User: The target is a DUF411 domain-containing protein from Acetobacteraceae, possibly just one domain of it, and the binder is a 63-residue minibinder.

Target: MPHLSRRHALALVPAIAASAVFPTRARAAGTALQVLRSPGCGCCEGWAEHLRAAGFSVTVRDSVDLDADRRAAGVPDDLAGCHTGLTADGRFVVEGHVPAFAVRRFLDAPGTWRGIAVPDMPIGSPGMEVPGTAPRPYTVYVFAADGRSEAFVRARGDRPA

Starting binder: DDYYYDSYREMKEIFYRYMKYLKKMKGLSKEEKRRKYERMRNIFKSFMEWYRRKMRMRRRRRR

Folding the sequences together gives this model.
């Protein structure tokens, strides 16, 4: 007569969820941007060249109504630049003459931000280089889908200030 | 309030100074000078278009 049924040893092996944090090795090298510009905007090509030299894949298209496209991308009016870039998956916006180091830093850890922006056209920023004129310092901003923004990093030319 | 107008004036001054610089520059072929002129002209045109749009947007808003 088998005599044993007891509840003394439930071997509870906790399931270890292996939270493997995989670094995104393809982040900068192959990150694709689609850039909308006003027809005839030449400074955005210099900016696109700068990003391509840093390993980004950049396609530039003319926009019929850049103000509308910019607004639809969620760029606050106060942060508007001269061209509007989107990552290929549409998740992130790169507005204006953002230096490649800042784009890379943002995309590596975007948090809940919608995008990164350089308002206006700061002299010496990528695509705005003028020989014989010193580059001006400027602020790179991040912004949320609801329009909130904050300073992200300061830059001069194409480098951190 | 005068930020955009100051930027407009500065860009005009930069454009004219660069045009004078380019005229005096030696060691460049005609083609090289043309290319540099066209790049700077395109930057200036792009800036002026951006400036005009900013001014139109500000006029259409209430303060």
């Amino acid at each position: 007569m088998p005599h044993l049924s007891r509840r003394h040893a439930l071997a509870l092996v906790p399931a270890i969820a292996a939270s493997a944090v995989f670094p995104t090795r393809a982040r900068a090298a192959g990150t694709a941007l689609q850039v909308l510009r006003s027809p005839g905007c030449g400074c955005c090509e210099g900016w696109a060249e700068h990003l391509r030299a840093a390993g980004f894949s950049v396609t530039v298209r003319d926009s019929v109504d850049l103000d509308a496209d910019r607004r639809a991308a969620g760029v606050p009016d106060d942060l508007a630049g001269c061209h509007t870039g989107l990552t290929a998956d549409g998740r992130f916006v790169v507005e204006g003459h953002v230096p490649a180091f800042a784009v890379r830093r943002f995309l590596d850890a975007p948090g809940t931000w919608r995008g990164i922006a350089v308002p206006d056209m700061p002299i010496g920023s990528p695509g705005m280089e003028v020989p014989g004129t010193a580059p001006r310092p400027y602020t790179v901003y991040v912004f949320a889908a609801d329009g909130r923004s904050e300073a992200f990093v300061r830059a001069r030319g194409d480098r951190p200030a | 309030d005068d930020y955009y107008y100051d930027s407009y004036r500065e860009m005009k001054e930069i454009f004219y100074r660069y045009m004078k610089y380019l005229k005096k520059m030696k060691g460049l072929s005609k083609e090289e000078k043309r290319r540099k002129y066209e790049r700077m002209r395109n930057i200036f045109k792009s800036f002026m278009e951006w400036y005009r749009r900013k001014m139109r947007m500000r006029r259409r808003r209430r303060r």

What is the site like?

Model: Much of it is loop, notably the target's Pro119 to Arg136 stretch, which mixes hydrophobic and charged side chains. Two binder helices lie against it, the second also reaching target helices around Cys43 and Asp77. None of these binders has been made or tested, so all structures and binding effects are predictions. Each mutant is compared with the reference, the best design so far.

User: What does M40Q do in the binder's second helix?

Model: The predicted effect of M40Q is positive, making this mutant the reference. Met40 only packs against the target's Val130. Gln40 keeps that contact and adds a hydrogen bond to the backbone of the target's Glu129, so an amide seems to suit this loop edge.

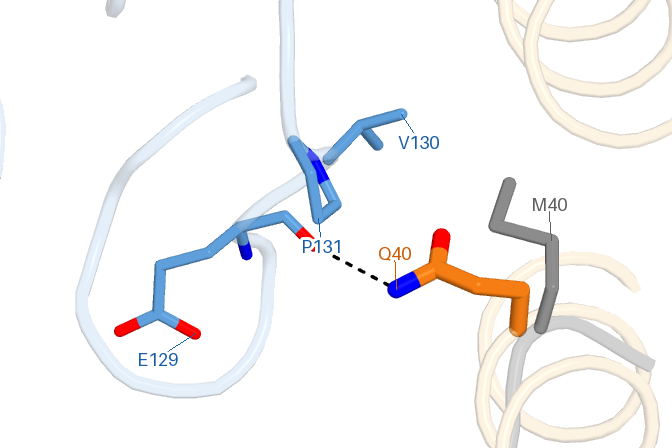
M40Q is shown near the target's Glu129, Val130 and Pro131, with the old side chain gray, the new one orange and target residues blue. Here and below, any dashes link polar atoms that lie close in one sampled model; the text counts only contacts that most of the models share.

User: What about Y3K with Y21R, in the first helix?

Model: The pair is favored by the calculation and carried forward. Tyr3 only grazes the target's Asp120, and Lys3 has no lasting contact. Arg21, unlike Tyr21, engages the target, hydrogen bonding to the Pro131 backbone, while the binder's Met57 leaves the target's Asp77. The new bond is a plausible cause, but neither mutation is assessed alone.

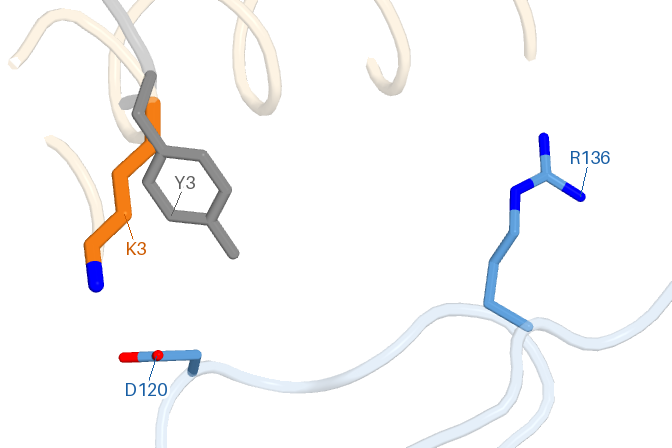
Y3K is shown with the target's Asp120 and Arg136.

User: And I14T, in the same helix?

Model: Predicted binding is stronger with I14T, which joins the reference. Ile14 rests on the target's Val130 and Thr133, and Thr14 touches both plus Ile123, perhaps because a smaller branched residue fits more closely. Farther along, the binder's Lys54 trades a salt bridge with the target's Asp120 for a hydrogen bond to the Ala80 backbone, and Met57 returns to Asp77.

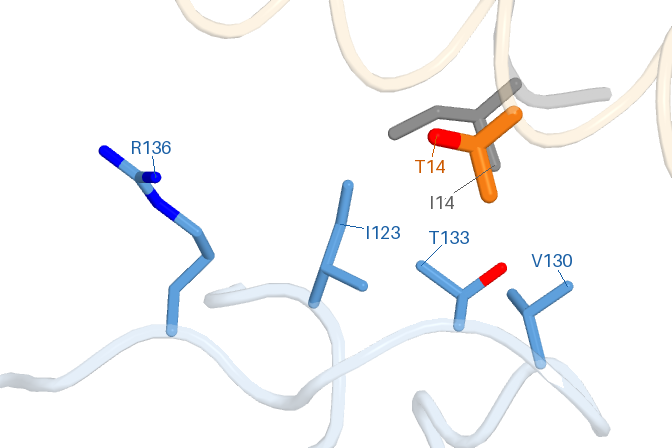
I14T is shown among the target's Ile123, Val130, Thr133 and Arg136.

User: How does E38L fare?

Model: E38L is computed to be neutral, so the reference stays. Neither Glu38 nor Leu38, on the second helix, makes steady contact with the target, which probably explains the indifference.

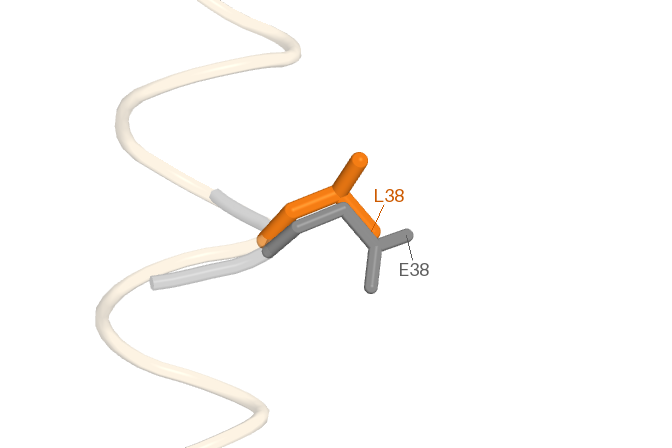
E38L is shown with no target residue close enough to draw.

User: What happens with K54E?

Model: K54E is disfavored by the calculation and dropped. Lys54, on the second helix, hydrogen bonds to the target's Ala80 backbone, which Glu54 hardly reaches. A carboxylate cannot donate that bond and may be repelled by the target's nearby Asp77 and Asp78. The binder's Met57 also loses its contact, though Lys3 gains a salt bridge with the target's Asp120.

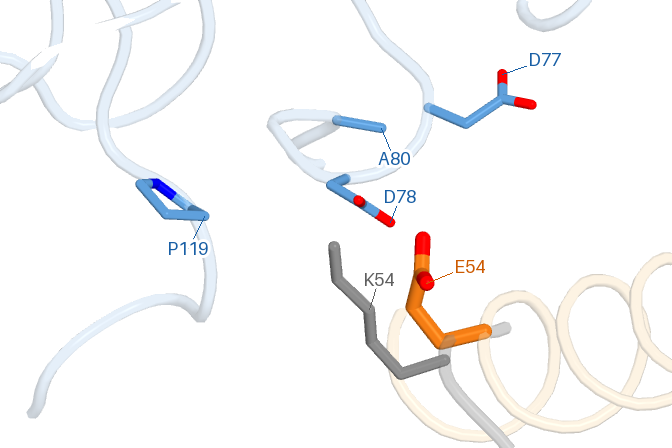
K54E is shown near the target's Asp77, Asp78, Ala80 and Pro119.

User: What about M11L with R17N, in the first helix?

Model: Predicted binding is much weaker, and neither is kept. Leu11 retains Met11's packing on the target's Ile123 and adds Met128, while Asn17 loses Arg17's faint touch on Thr133. Elsewhere, the binder's Thr14 leaves Ile123, and Lys54 and Met57 lose their contacts. The binder may be seated differently, but the loss cannot be assigned to either mutation.

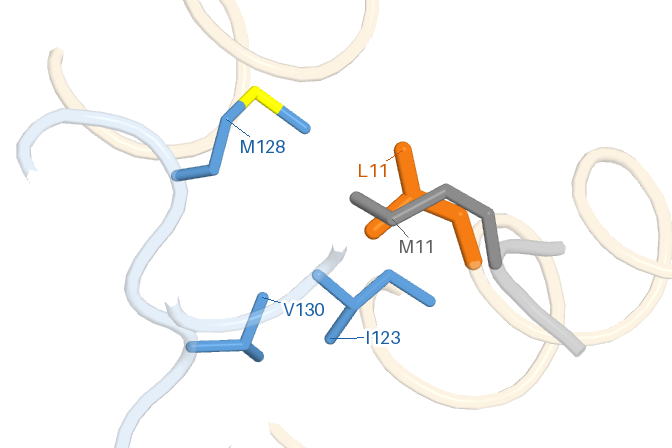
M11L is shown with the target's Ile123, Met128 and Val130.

User: And Y18R?

Model: The predicted effect of Y18R is strongly negative, so Tyr18 stays. Its ring, on the first helix, lies against the target's Val130 and Pro131. The mutant has no reliably predicted pose, so its contacts are unknown. A flexible, charged chain is presumably a poor substitute for a flat ring on this nonpolar patch.

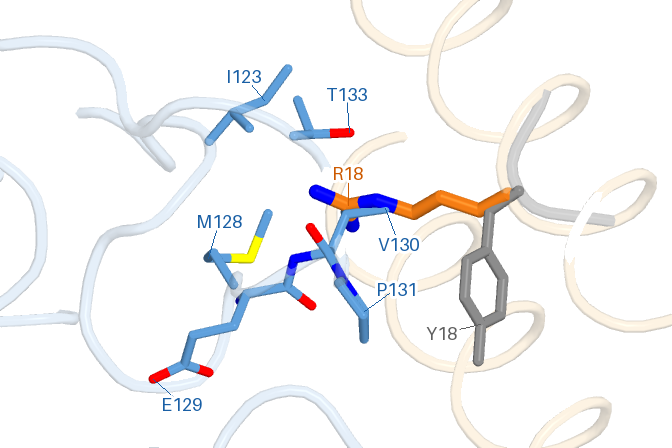
Y18R, laid onto the reference's pose, is shown near the target's Val130, Pro131 and neighboring loop residues.

User: What does R61K do, near the binder's C-terminus?

Model: R61K leaves predicted binding about the same and is not adopted. Arg61 forms a salt bridge with the target's Asp78, whereas Lys61 merely brushes Asp77. That bridge apparently contributes little.

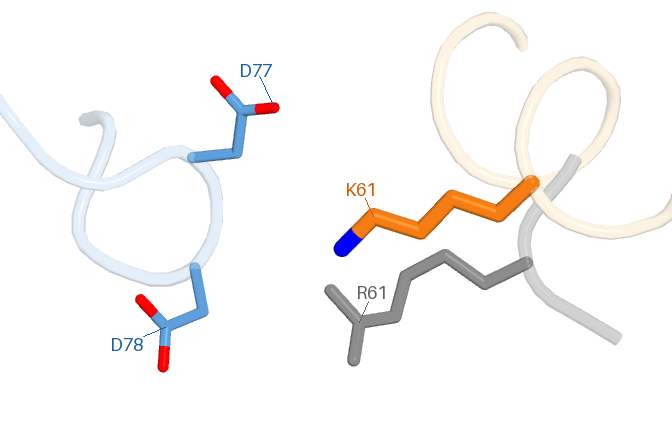
R61K is shown beside the target's Asp77 and Asp78.

User: How about R39H with Q40F?

Model: This mutant is computed to be highly unfavorable and is discarded. His39 loses Arg39's salt bridge with the target's Glu49. Phe40 still packs on the target's Val130 but cannot make Gln40's hydrogen bond to the Glu129 backbone. Either loss, or both, could be responsible.

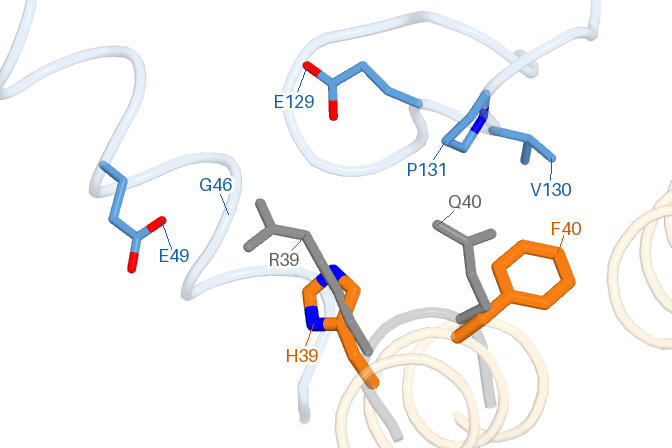
Q40F and R39H are shown with the target's Glu49, Glu129, Val130 and Pro131.

User: What does E10W do in the first helix?

Model: The calculation strongly disfavors E10W, leaving the reference unchanged. Glu10 packs against the target's Ile123 and Arg136 and forms a salt bridge with the arginine. Trp10 touches both and Thr133 too, but has no charge to pair. Its bulk may also shift the binder, since Thr14 leaves Ile123 and Lys54 and Met57 lose their contacts.

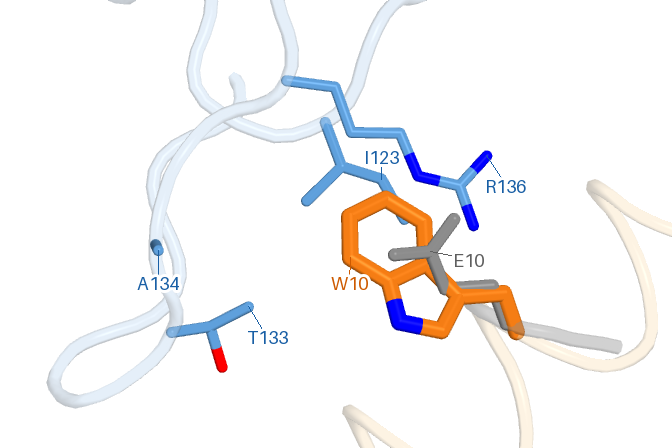
E10W is shown with the target's Ile123, Thr133, Ala134 and Arg136.

User: And F47M, in the second helix?

Model: F47M has a large negative predicted effect and is not kept. Both side chains pack on the target's Met121, but the surroundings change. The binder's Trp50 and Tyr51 gain contacts with the target's Gly81 and Met121, respectively, and an Arg53 approach to the like-charged target Arg70 disappears. Meanwhile Gln40 leaves Val130 and Lys54 loses its backbone bond. A rigid ring may hold the helix in place better than methionine can.

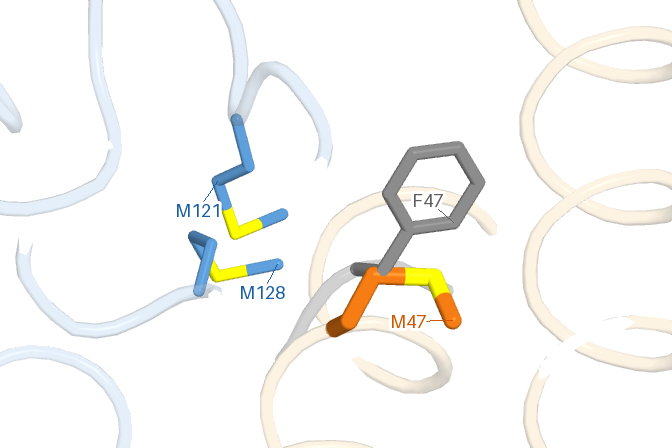
F47M is shown against the target's Met121 and Met128.

User: What about E10M?

Model: With E10M, predicted binding is far weaker, so the reference stands. Met10 keeps Glu10's packing on the target's Ile123 and Arg136 but not the salt bridge, again suggesting that charge matters. The binder also loses the Thr14 contact with Ile123, Phe47's packing and Lys54's backbone bond.

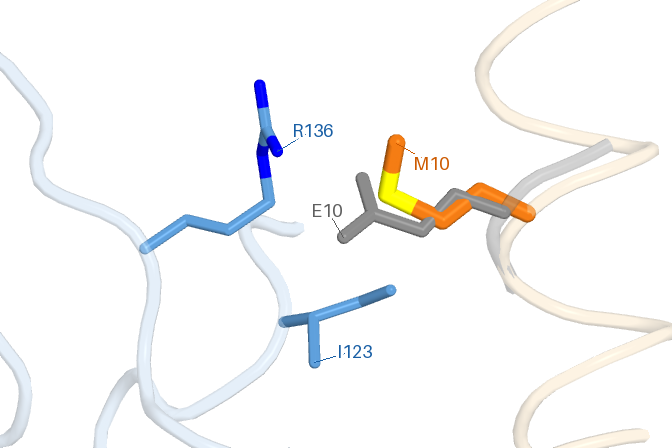
E10M is shown beside the target's Ile123 and Arg136.

User: How does F47Y with R61Q compare?

Model: The pair makes no appreciable difference in the calculation and is not carried forward. Tyr47 packs on the target's Met121 as Phe47 does, consistent with a preference for a ring. Gln61 gives up the salt bridge to the target's Asp78 and only skims Asp77. The binder's Lys54 also loses its backbone bond, so that bond is not always decisive.

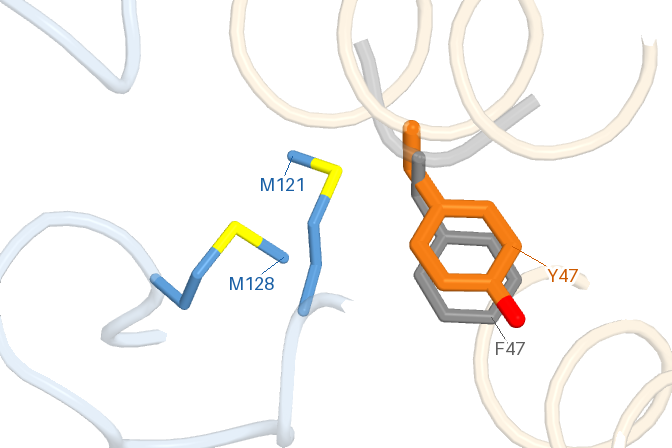
F47Y is shown against the target's Met121 and Met128.

User: And K54H?

Model: K54H is computed to be unfavorable, and Lys54 remains. His54 packs on the target's Ala80 without lysine's hydrogen bond, although the binder's Arg53 gains one to the target's Ser38. Histidine is shorter and mostly uncharged, so this result and K54E both suggest that a long, positive side chain suits these acidic surroundings.

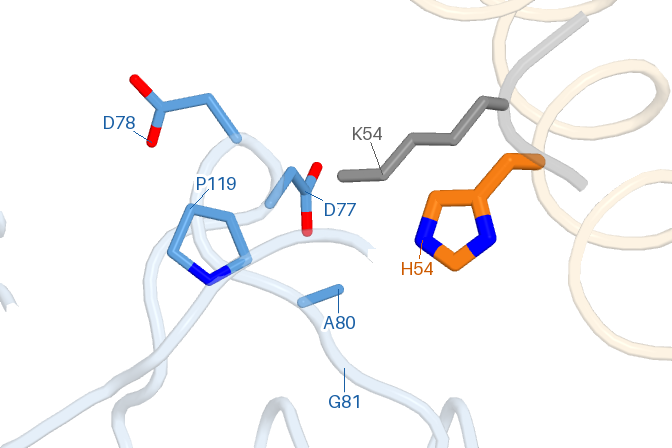
K54H is shown near the target's Asp77, Asp78, Ala80 and Gly81.

User: What happens with E10L?

Model: The predicted effect of E10L is negative, and it is set aside. Leu10 preserves the packing on the target's Ile123 and Arg136 but loses the salt bridge. The penalty is smaller than with tryptophan or methionine, possibly because the binder's other contacts survive.

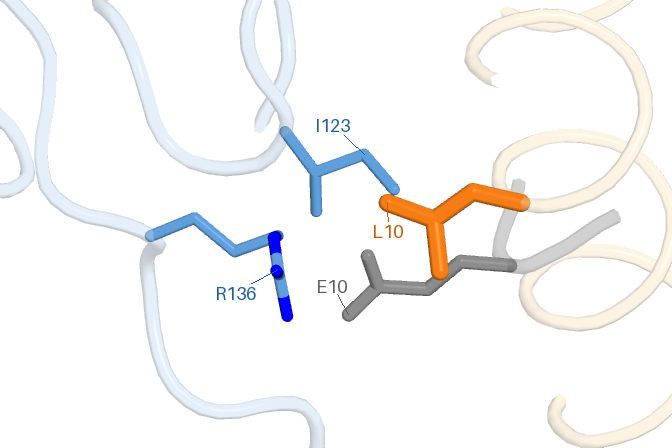
E10L is shown beside the target's Ile123 and Arg136.

User: What about R21Y with Q40S?

Model: Together they are heavily disfavored by the calculation, and the reference holds. In the reference, Arg21 and Gln40 hydrogen bond to the target's backbone at Pro131 and Glu129, and Gln40 packs on Val130. The mutant's placement is too uncertain to read contacts from. Disturbing both holds on this loop may be the cause, but their shares cannot be separated.

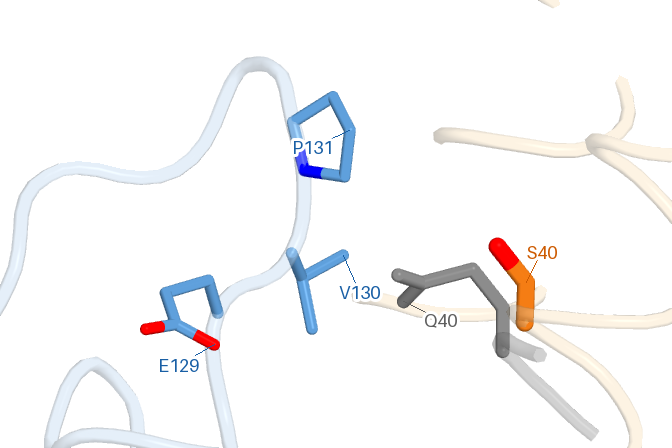
Q40S is shown near the target's Glu129, Val130 and Pro131.

User: And E10D?

Model: E10D is computed to be favorable and enters the reference. Asp10 gives up Glu10's packing on the target's Ile123 and Arg136 but keeps the salt bridge with Arg136. The binder's Arg39 also switches salt-bridge partners, from the target's Glu49 to Glu129. Across the variants at position 10, negative charge appears more valuable than packing, though the contacts do not settle why the shorter acid does better.

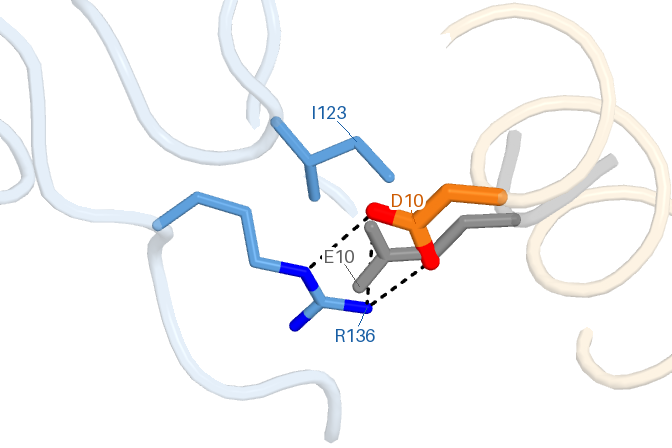
E10D is shown beside the target's Ile123 and Arg136.

User: What does S7A do?

Model: The predicted effect of S7A is negligible, so Ser7 stays. Neither side chain at this first-helix position holds a contact with the target, so removing the hydroxyl appears to cost little.

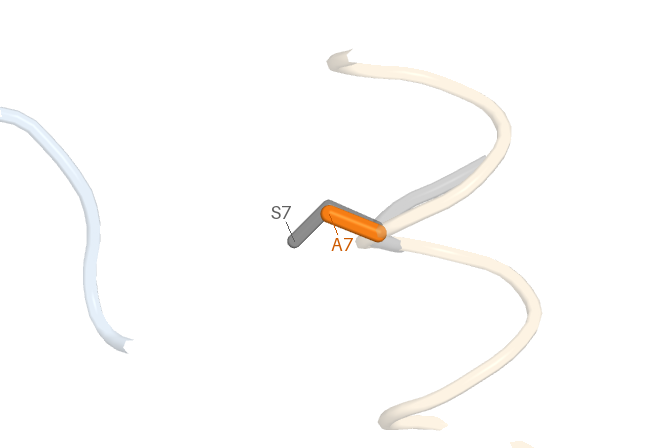
S7A is shown with no target residue near enough to draw.

User: Which design is best overall?

Model: The one carrying Y3K, E10D, I14T, Y21R and M40Q. Its predicted binding is much stronger than the starting binder's, and its interface is modelled with confidence.

Final binder: DDKYYDSYRDMKETFYRYMKRLKKMKGLSKEEKRRKYERQRNIFKSFMEWYRRKMRMRRRRRR

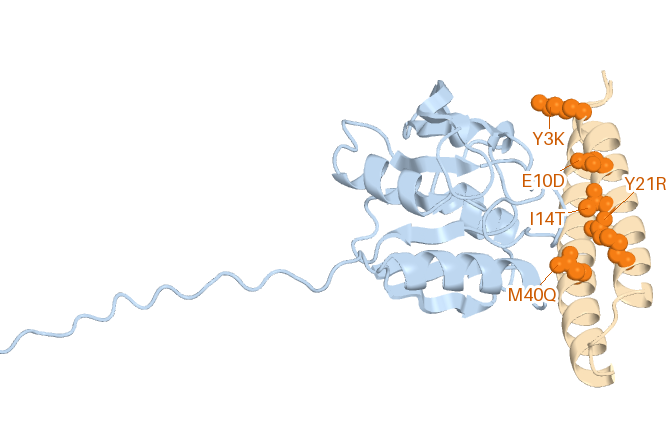
The whole final complex is shown with the target pale blue, the binder pale orange and side chains that differ from the start as orange spheres.

User: So what does this target want from a binder?

Model: On the binder's first helix, the predictions favor an acid at position 10, preferably aspartate, facing the target's Arg136. They favor threonine over isoleucine at 14, among the target's Ile123, Val130 and Thr133, and tyrosine over arginine at 18, against Val130 and Pro131. Arg21 bonds to the target's Pro131 backbone and Thr133, though its benefit is never isolated.

On the second helix, they favor glutamine at 40 for the target's Glu129 backbone, an aromatic ring at 47 against Met121, and lysine at 54 near Ala80. The binder's Met11, Arg39, Ile43, Ser46, Trp50, Arg53 and Met57 also contact the target, but none is varied alone. Positions 7, 38 and 61 tolerate the substitutions tried.

The calculations argue against hydrophobic residues at 10, losing the rings at 18 or 47, and glutamate or histidine at 54. Extra packing does not appear to make up for a lost charge pair with the target's Arg136.